Notebook on a nanobody against a bacterial DNA topoisomerase

The target was the ATP-hydrolyzing DNA topoisomerase of Modestobacter sp. Leaf380, possibly a single domain of it.

Target sequence: MVFPETEDDRSSTRRRVRQSAPSTMISPMTTPAKTRRRLEQRVYFLSALAQAGDHRAAVLGIVERSADRAAAVTGLRAQFGWEDLQARAVLSQQLEAWAQDRRADVATDLADARAALADLG

Starting nanobody: QVQLVESGGGLVQAGGSLRLSCAASGRTSILNDMGWFRQAPGKEREFVAVVDGFGFLTDYAHSVKGRFTISRDNAKNTVYLQMNSLKPEDTAVYYCAVEGFSKGGLRWEYWGQGTQVTVSS

Predicted starting complex, target first:
């Protein structure tokens, strides 16, 4: 017989305490703190992707003049003030991500994530 | 709409390993977080692991930390769960999920049908 443990391995059980009523199977809930962190992470990446999409020539120029990926990361961070993971996210995109519909998707997702953060208060 | 297909479940002895895969199809954003959840008989569905849209940031339930590793391959639109040092209490149906926006918030919007993992002692 195993109870849902609330010990150290179950520190996240507060997130799961009543995260789903017995009849709610399709939409597991997380704590507000974890939801905020995940939205902040989404805004963190999307803001860099949106900025890169608005400055495609500058991004391309830095990459073209860089000897390797490490140099490109350094150059992008210097130019845009991005953190390491933001610069790496920009570099990991395929070129098709700069198409008009894909850039519009990034802008929409960013706006949605920001609105959701504001609603959390 | 998004369709998720899990695979890789099965029967394994305690201490063994399994790797689950979840292939996503349909209209997905590379930026959506993807995660794994599990549900044992008679218990509520619980969070297992999550990875961000770029594969850079992960989080785990305390009960699996150090034993399970989530990763993703965006070229294949697939998320993986490597499960090592399996215990009988890991026995459950494992579900893949994609996080999206609904009703003004971030939630686990799309779910697969699940894959059974059974760990015998």
């Amino acid at each position: 017989m195993v109870f849902p443990e609330t010990e150290d391995d179950r520190s996240s059980t507060r997130r799961r305490v009543r995260q789903s009523a017995p009849s709610t199977m399709i939409s597991p809930m997380t704590t507000p703190a974890k939801t905020r962190r995940r939205l902040e992470q989404r805004v963190y990446f999307l803001s860099a992707l949106a900025q890169a999409g608005d400055h495609r020539a500058a991004v391309l120029g830095i990459v073209e003049r860089s000897a390797d990926r490490a140099a490109a990361v350094t150059g992008l961070r210097a130019q845009f003030g991005w953190e390491d993971l933001q610069a790496r996210a920009v570099l990991s995109q395929q070129l098709e991500a700069w198409a008009q519909d894909r850039r519009a998707d990034v802008a929409t997702d960013l706006a949605d994530a920001r609105a959701a953060l504001a609603d959390l208060g | 709409q998004v369709q998720l297909v899990e695979s890789g479940g099965g029967l394994v002895q305690a201490g063994g390993s399994l790797r689950l895969s979840c292939a996503a199809s349909g209209r997905t954003s590379i930026l959506n977080d993807m995660g794994w959840f599990r549900q044992a008989p008679g218990k509520e569905r619980e969070f297992v692991a999550v990875v961000d849209g770029f594969g850079f940031l992960t989080d785990y339930a305390h009960s699996v930390k150090g034993r399970f590793t989530i990763s993703r391959d965006n070229a294949k639109n697939t998320v993986y769960l490597q499960m090592n040092s399996l215990k009988p209490e890991d026995t459950a149906v494992y579900y893949c999920a994609v996080e999206g926006f609904s009703k003004g918030g971030l939630r686990w919007e799309y779910w697969g049908q699940g894959t059974q993992v059974t760990v015998s002692s």

All structures and outcomes below were computed, the effects being judged from modelled interfaces and not by experiment. Residues are numbered sequentially along each chain.

1. Introduced into the running best, at this point the starting design, the paired swaps Leu57Phe and Lys103Gly were predicted to produce no net change in binding to the target. Leu57, in CDR2, had packed on the target's Gln41 and Phe45; Phe57 was modelled against the target's Phe3, Pro4, Phe45 and Leu85. Lys103, in CDR3, had no steady contact with the target, and neither did Gly103. The larger ring probably exchanged one set of mostly greasy neighbors for another, in a pose that had moved. Neither swap was carried forward.

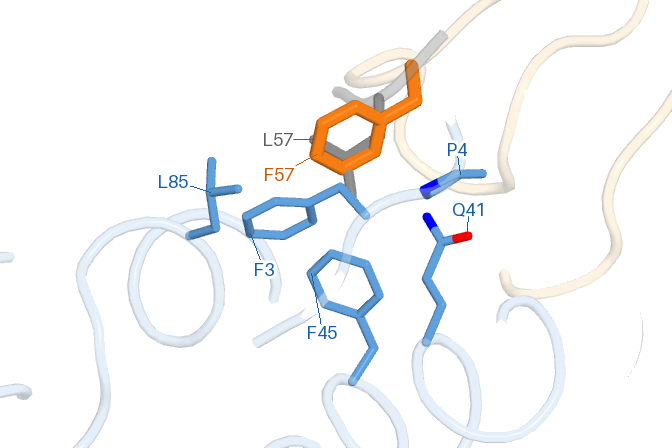
Close-up of Leu57Phe, with the old side chain in gray, the new one in orange and the target's Phe3, Pro4, Gln41, Phe45 and Leu85 in blue. Each close-up shows one of several predicted models, with close polar atoms joined by dashes; a bond that most other predictions lack is treated as absent in the text.

2. Once Leu31Met and Arg107Val were adopted, the binder was predicted to bind the target as before. In CDR1, Leu31 made a backbone hydrogen bond to the target's Arg42 and packed on the target's Leu46 and Leu49. Met31 kept the hydrogen bond and packed on Phe45 and Leu46. Position 107, in CDR3, had no steady target contact with either residue, while the binder's Phe37 picked up the target's Met29 as the pose shifted. Leucine and methionine are both uncharged and greasy, which may be why little changed. The running best stayed as it was.

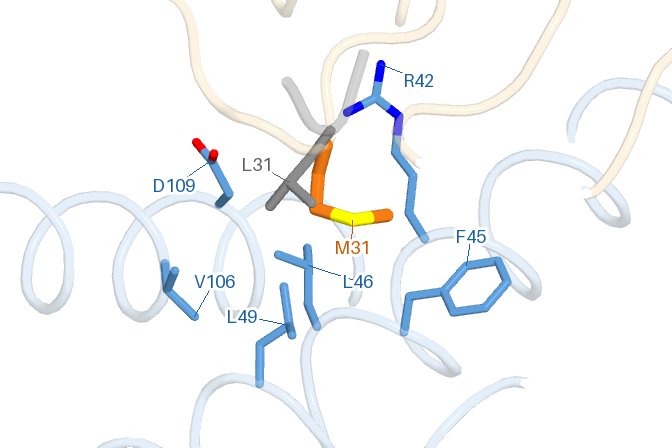
Close-up of Leu31Met, with the target's Arg42, Phe45, Leu46, Leu49, Val106 and Asp109.

3. With Phe54Asn and Phe56Asp introduced together, what came out was a large predicted decline in binding. Both positions lie in CDR2. Phe54 had packed on the target's Phe45, Leu49 and Ala89, and Phe56 on its Phe45, Leu85, Arg88 and Ala89. The model could not place the candidate reliably, so no new contacts can be described. A polar and a charged side chain probably suited this largely greasy patch poorly, though the pair does not show which swap cost more. Both were dropped.

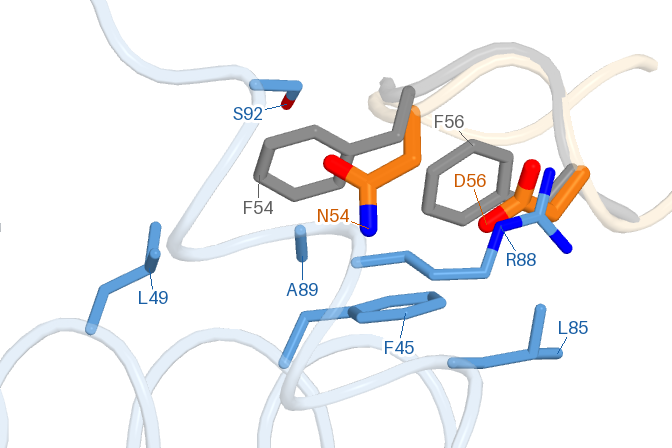
Close-up of Phe56Asp and Phe54Asn, laid onto the earlier design's pose, with the target's Phe45, Leu49, Leu85, Arg88, Ala89 and Ser92.

4. The affinity of the Leu31Phe and Asp59Trp variant for the target was estimated to be lower than that of the running best, by a plain margin. Phe31 kept the backbone hydrogen bond to the target's Arg42 and the packing on Leu46 and Leu49, and added Val106. Asp59, in CDR2, had formed salt bridges with the target's Lys34 and Arg37; Trp59 packed on Arg10 instead. The binder's Leu57 also lost Phe45. Losing a negative charge that faced two positive ones is a likely contributor, but the swaps were not separated. The running best stood.

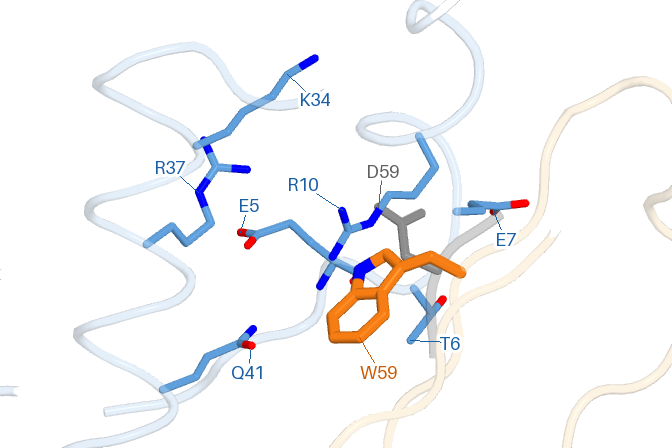
Close-up of Asp59Trp, with the target's Glu5, Thr6, Glu7, Arg10, Lys34, Arg37 and Gln41.

5. Introduced into the running best on its own, Phe56Arg was predicted to produce a large loss in binding to the target. The ring of Phe56 had packed on the target's Phe45, Leu85, Arg88 and Ala89, and no dependable pose emerged for Arg56. The likely problem was the exchange of an aromatic side chain for a charged one among mainly greasy neighbors. This time a single swap was responsible. Phe56 was kept.

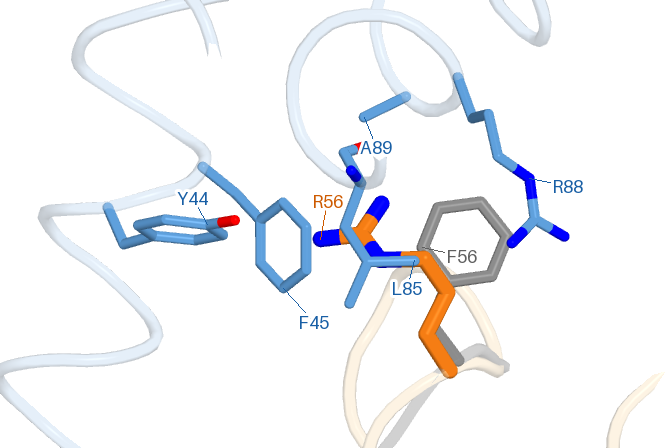
Close-up of Phe56Arg, laid onto the earlier design's pose, with the target's Tyr44, Phe45, Leu85, Arg88 and Ala89.

6. Once Ser29Thr and Leu31Thr were adopted, both in CDR1, the binder was predicted to bind the target about as before. Ser29 had made only slight contact with the target's Asp109, whereas Thr29 packed on its Arg102. Thr31 kept Leu46 but lost Leu49 and the backbone hydrogen bond to Arg42, and the binder's Glu99 lost its salt bridge with the same arginine. On paper more was lost than gained, so the contacts do not account for the even result. Neither swap was carried forward.

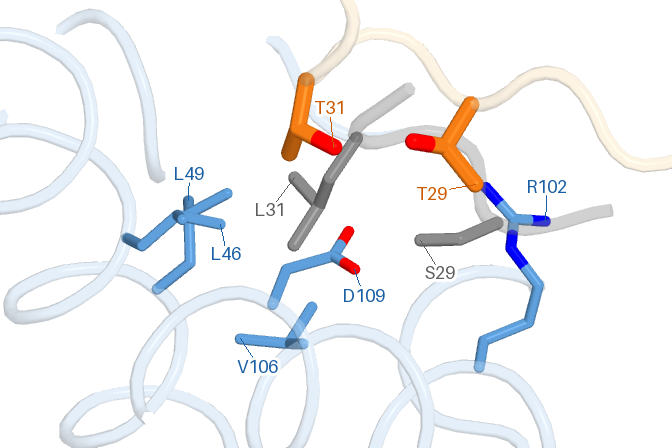
Close-up of Leu31Thr and Ser29Thr, with the target's Leu46, Leu49, Arg102, Val106 and Asp109.

7. With Leu31Phe and Asp52Gln introduced, the result was a large predicted decline in binding. Leu31 had its contacts with the target's Arg42, Leu46 and Leu49; Asp52, in CDR2, had packed on the target's Phe45. The candidate could not be placed with confidence, so what replaced those contacts is unknown. Phe31 had kept its neighbors in an earlier candidate, but that does not prove Asp52Gln was to blame here, and the cause stays open. The running best was unchanged.

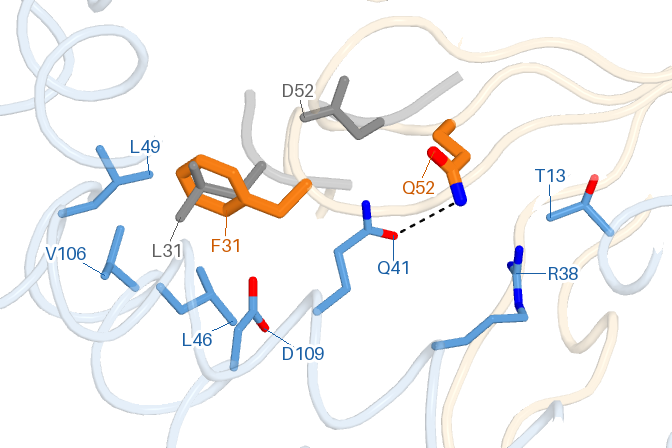
Close-up of Leu31Phe and Asp52Gln, with the target's Thr13, Arg38, Gln41, Leu46, Leu49, Val106 and Asp109.

8. The affinity of the Phe56Val and Leu106Met variant was estimated to be far lower than that of the running best. Phe56 had packed on the target's Phe45, Leu85, Arg88 and Ala89, and Leu106, in CDR3, on its Arg38, Leu39 and Arg42. Again no trustworthy pose was found. Valine is greasy but smaller than phenylalanine and has no ring, so it may have left part of the patch unfilled. Leu106Met could have contributed. Both swaps were set aside.

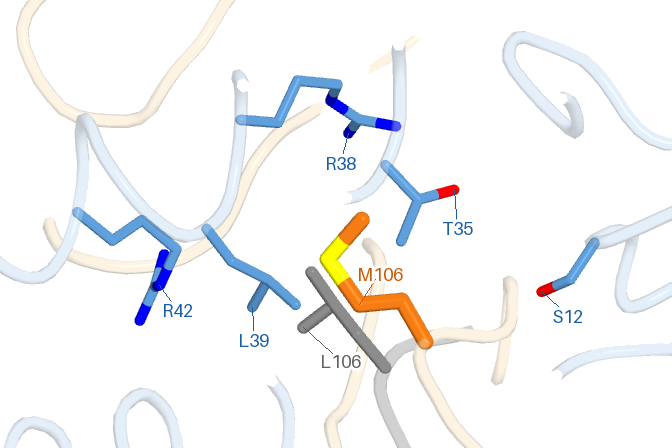
Close-up of Leu106Met, with the target's Ser12, Thr35, Arg38, Leu39 and Arg42.

9. Introduced into the running best, Phe54Met and Leu57Thr were predicted to produce a large loss in binding to the target. Phe54 had packed on the target's Phe45, Leu49 and Ala89, and Leu57 on its Gln41 and Phe45. The model settled on no clear arrangement for the new side chains. Methionine lacks the ring, and threonine is more polar than leucine; either change could have weakened the hold around Phe45, and the pair leaves them entangled. Neither was kept.

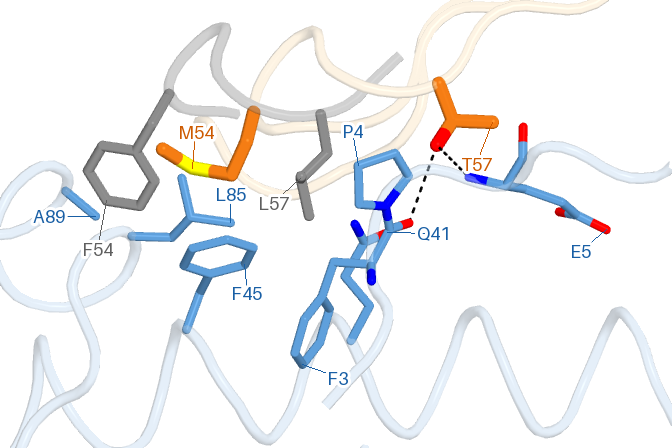
Close-up of Phe54Met and Leu57Thr, with the target's Phe3, Pro4, Glu5, Gln41, Phe45, Leu85 and Ala89.

10. Once Leu31Ile was adopted, as a lone swap, the binder was predicted to bind the target about as before. Ile31 packed on the target's Arg42 and Leu46, giving up Leu49 and the backbone hydrogen bond to Arg42. The binder's Glu99 lost its salt bridge with Arg42 as the pose shifted. Isoleucine matches leucine in size and greasiness, which may have limited the damage. Leu31 stayed in the running best.

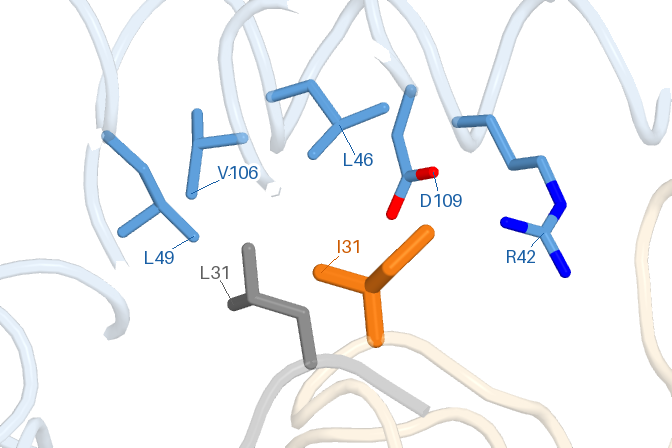
Close-up of Leu31Ile, with the target's Arg42, Leu46, Leu49, Val106 and Asp109.

11. With Leu57Phe and Phe101Val introduced together, what came out was a plain predicted improvement in binding. Phe57 kept the target's Gln41 and Phe45 and added Leu85. In CDR3, Phe101 had packed on the target's Leu39, Asp112, Ala113 and Ala116, while the smaller Val101 packed on Leu39 and Arg42. The extra greasy contact at Leu85 may have helped, yet Leu57Phe had come out level beside Lys103Gly, so the gain cannot be assigned to either swap. Both were carried forward, and the running best now held Phe57 and Val101.

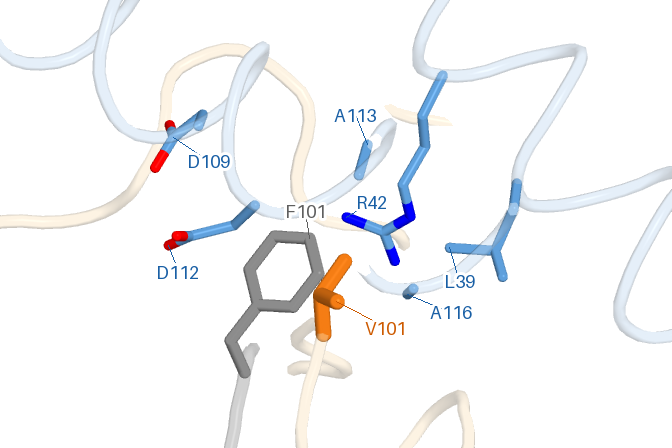
Close-up of Phe101Val, with the target's Leu39, Arg42, Asp109, Asp112, Ala113 and Ala116.

12. The affinity of the Asn32Asp and Trp108Met variant was estimated to be close to that of the running best. Position 32, in CDR1, only grazed the target's Arg42 with either residue. Trp108, in CDR3, had slight contact with the target's Ser27, and Met108 had none that lasted. Elsewhere the binder's Val50 gained Arg38 and its Leu106 gained Arg42. Both original side chains sat at the margin of the interface, so there was probably little to lose. Neither swap was carried forward.

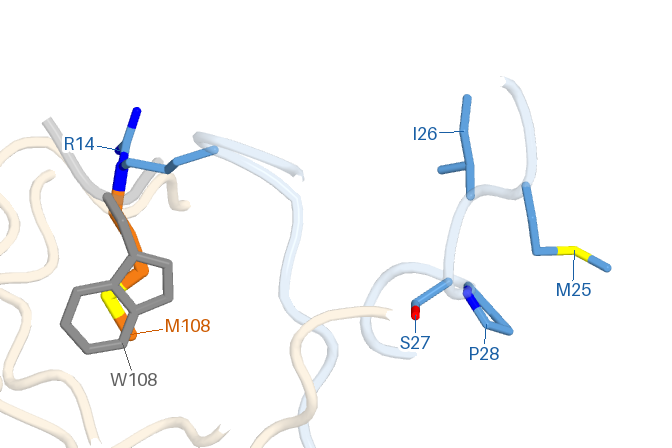
Close-up of Trp108Met, with the target's Arg14, Met25, Ile26, Ser27 and Pro28.

13. Introduced into the running best, Leu106Pro was predicted to produce a plain loss in binding to the target. Leu106 had packed on the target's Arg38 and Leu39; Pro106 packed on Thr35 and Leu39. The binder's Arg45 gained Met25 and its Asp59 a salt bridge with Lys34, but the backbone of Glu99 lost its hydrogen bond to Arg42. Proline's smaller side chain probably made a poorer substitute for leucine here. Leu106 was kept.

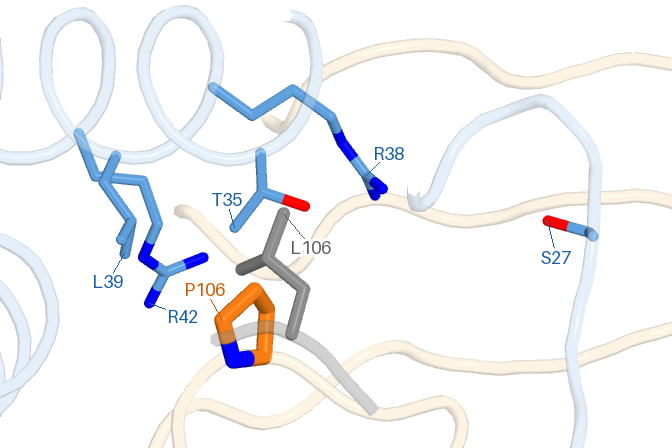
Close-up of Leu106Pro, with the target's Ser27, Thr35, Arg38, Leu39 and Arg42.

14. Once Leu31Thr was adopted, this time alone, the binder was predicted to bind the target more tightly, by a plain margin. Leu31 had packed on the target's Leu46 and Leu49, and Thr31 held no steady contact. The binder's Asp33, however, now packed on Arg42, whose opposite charge may have helped; otherwise the contacts do not explain the gain. The same swap had come out level beside Ser29Thr in the starting design, a different background. Thr31 joined the running best.

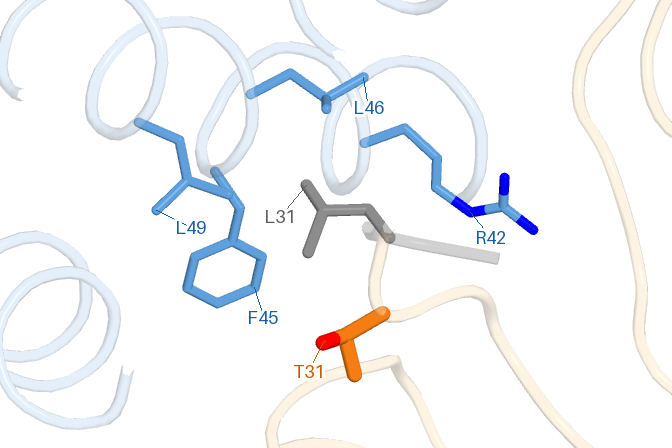
Close-up of Leu31Thr, with the target's Arg42, Phe45, Leu46 and Leu49.

15. With Trp108Glu and Glu109Thr introduced, both in CDR3, the result was a large predicted decline in binding. Trp108 had packed on the target's Ser27; Glu108 formed a salt bridge with Arg18 and packed on it. Thr109 packed on Pro28, where Glu109 had touched nothing steadily, and the binder's Phe37 gained Met29. Against that, Asp33 lost its packing on Arg42, the Glu99 backbone lost its hydrogen bond to Arg42, and Val101 lost Ala113. The new charge pair probably did not repay those losses. Both swaps were dropped.

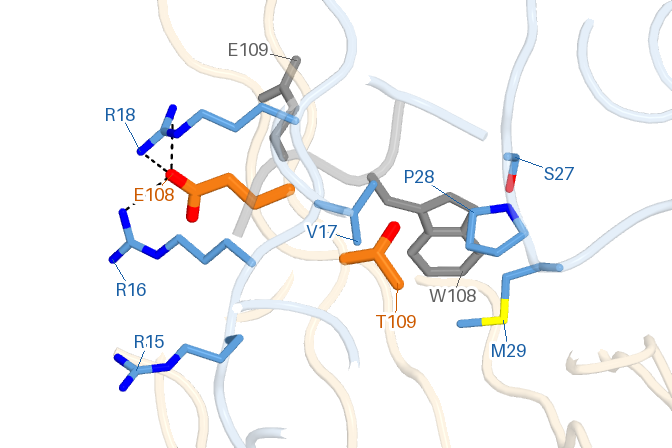
Close-up of Trp108Glu and Glu109Thr, with the target's Arg15, Arg16, Val17, Arg18, Ser27, Pro28 and Met29.

16. The affinity of the Asp33Glu and Asp59Val variant was estimated to be close to that of the running best. Asp33 had made salt bridges with the target's Arg38 and Arg42, where Glu33 made only slight contact. Asp59, by now just grazing the target's Asp9 and Arg10, gave way to Val59 packed on Arg10. Phe57 lost Gln41 and Phe45, while the binder's Arg27 gained a salt bridge with Asp109 and its Asn32 a hydrogen bond to Arg42. Those new polar contacts may have offset the losses. The running best was unchanged.

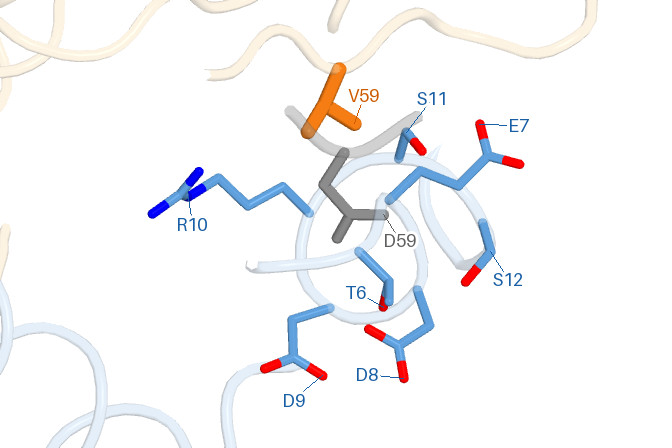
Close-up of Asp59Val, with the target's Thr6, Glu7, Asp8, Asp9, Arg10, Ser11 and Ser12.

17. Introduced into the running best, Ile30Glu and Ser102Arg were predicted to produce a plain gain in binding to the target. Ile30, in CDR1, had only grazed the target's Val106; Glu30 hydrogen-bonded to Gln93 and packed on it. In CDR3, Ser102 had slight contact with the target's Asp112 and Ala116, and Arg102 with Asp112 alone. The binder's Phe37 gained Met29, and its Lys103 a salt bridge with Asp112. A polar side chain probably suited Gln93 better than a greasy one, but the two swaps were not separated. Both were carried forward.

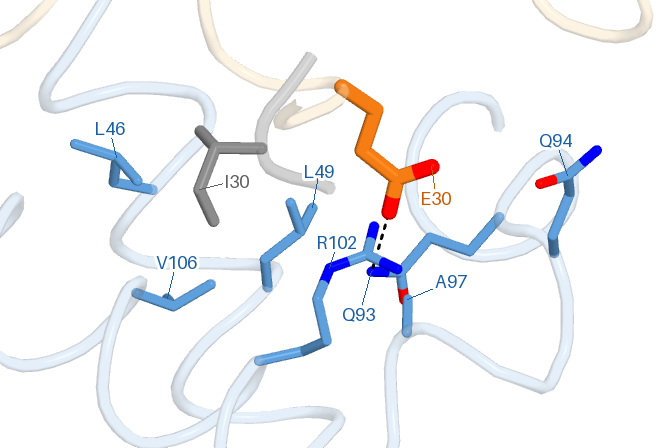
Close-up of Ile30Glu, with the target's Leu46, Leu49, Gln93, Gln94, Ala97, Arg102 and Val106.

18. Once Gly104Arg and Trp108Phe were adopted, both in CDR3, the binder was predicted to bind the target more loosely, by a plain margin. Position 104 grazed the target's Ala116 with either residue, and Trp108's slight contact with Arg38 disappeared. The binder's Val50 gained Met29, but Phe37 lost it, and Lys103 lost its salt bridge with Asp112. Losing that pairing of opposite charges is a plausible reason, though neither swap can be singled out. Both were rejected.

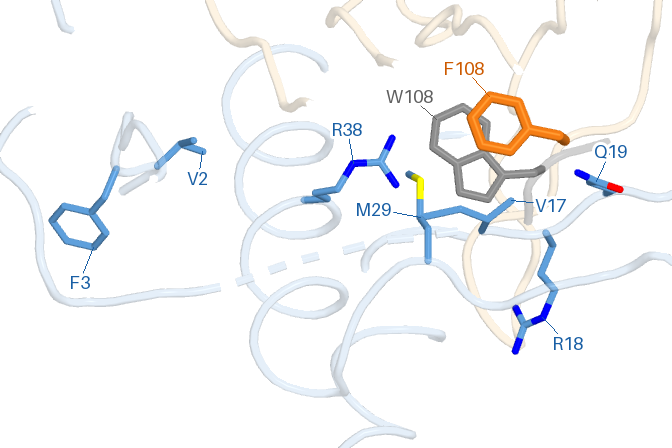
Close-up of Trp108Phe, with the target's Val2, Phe3, Val17, Arg18, Gln19, Met29 and Arg38.

The overall best was therefore the running best formed by Ile30Glu and Ser102Arg, which also carried Leu31Thr, Leu57Phe and Phe101Val. It was predicted to bind far better than the starting design, with a confidently modelled interface.

Final nanobody: QVQLVESGGGLVQAGGSLRLSCAASGRTSETNDMGWFRQAPGKEREFVAVVDGFGFFTDYAHSVKGRFTISRDNAKNTVYLQMNSLKPEDTAVYYCAVEGVRKGGLRWEYWGQGTQVTVSS

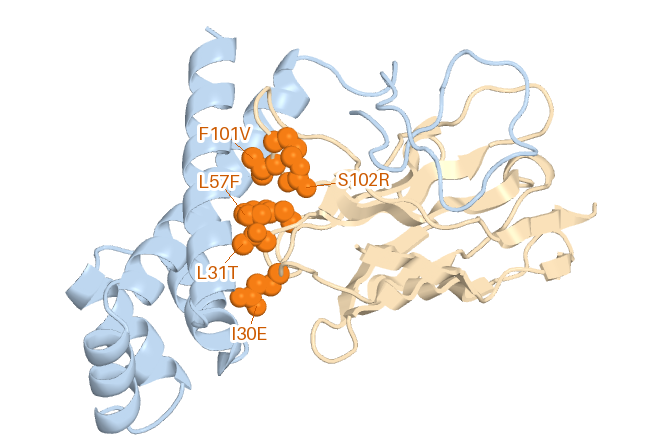
The whole final complex, with the target in pale blue, the binder in pale orange and the side chains that differ from the start as orange spheres.

What this target wants from a binder, as far as the predictions go, is first an aromatic cluster in CDR2. Phe54, Phe56 and Phe57 surround the target's Phe45 and reach Leu49, Leu85 and Ala89. Position 56 is the clearest case: arginine alone brought a large predicted loss, and aspartate and valine did no better in pairs. Both pairs that replaced Phe54 also fell far, so keeping its ring is favored, with less certainty. Phenylalanine at 57 came out level in one pair and better in another.

The second need is negative charge facing the target's basic residues. In the final model Asp33 and Glu99 pair with Arg38 and Arg42, and Asp59 with Lys34. The predictions favor keeping these, although Asp33Glu with Asp59Val came out level, so neither aspartate is proven essential. Positive charge suits the target's acidic side, where Arg27 meets Asp105 and Lys103 meets Asp112.

Position 31 tolerated methionine, isoleucine and threonine, and threonine alone gave a gain in the later background; both pairs containing phenylalanine declined. Glu30, beside Gln93, and Val101 arrived in improving pairs, so their separate worth is unsettled. In CDR3, Leu106 is best left greasy and not changed to proline. Trp108 is best altered cautiously: methionine came out level, but the pairs bringing glutamate or phenylalanine declined. Above all, the predictions advise against putting charge, or a smaller side chain, in place of Phe56.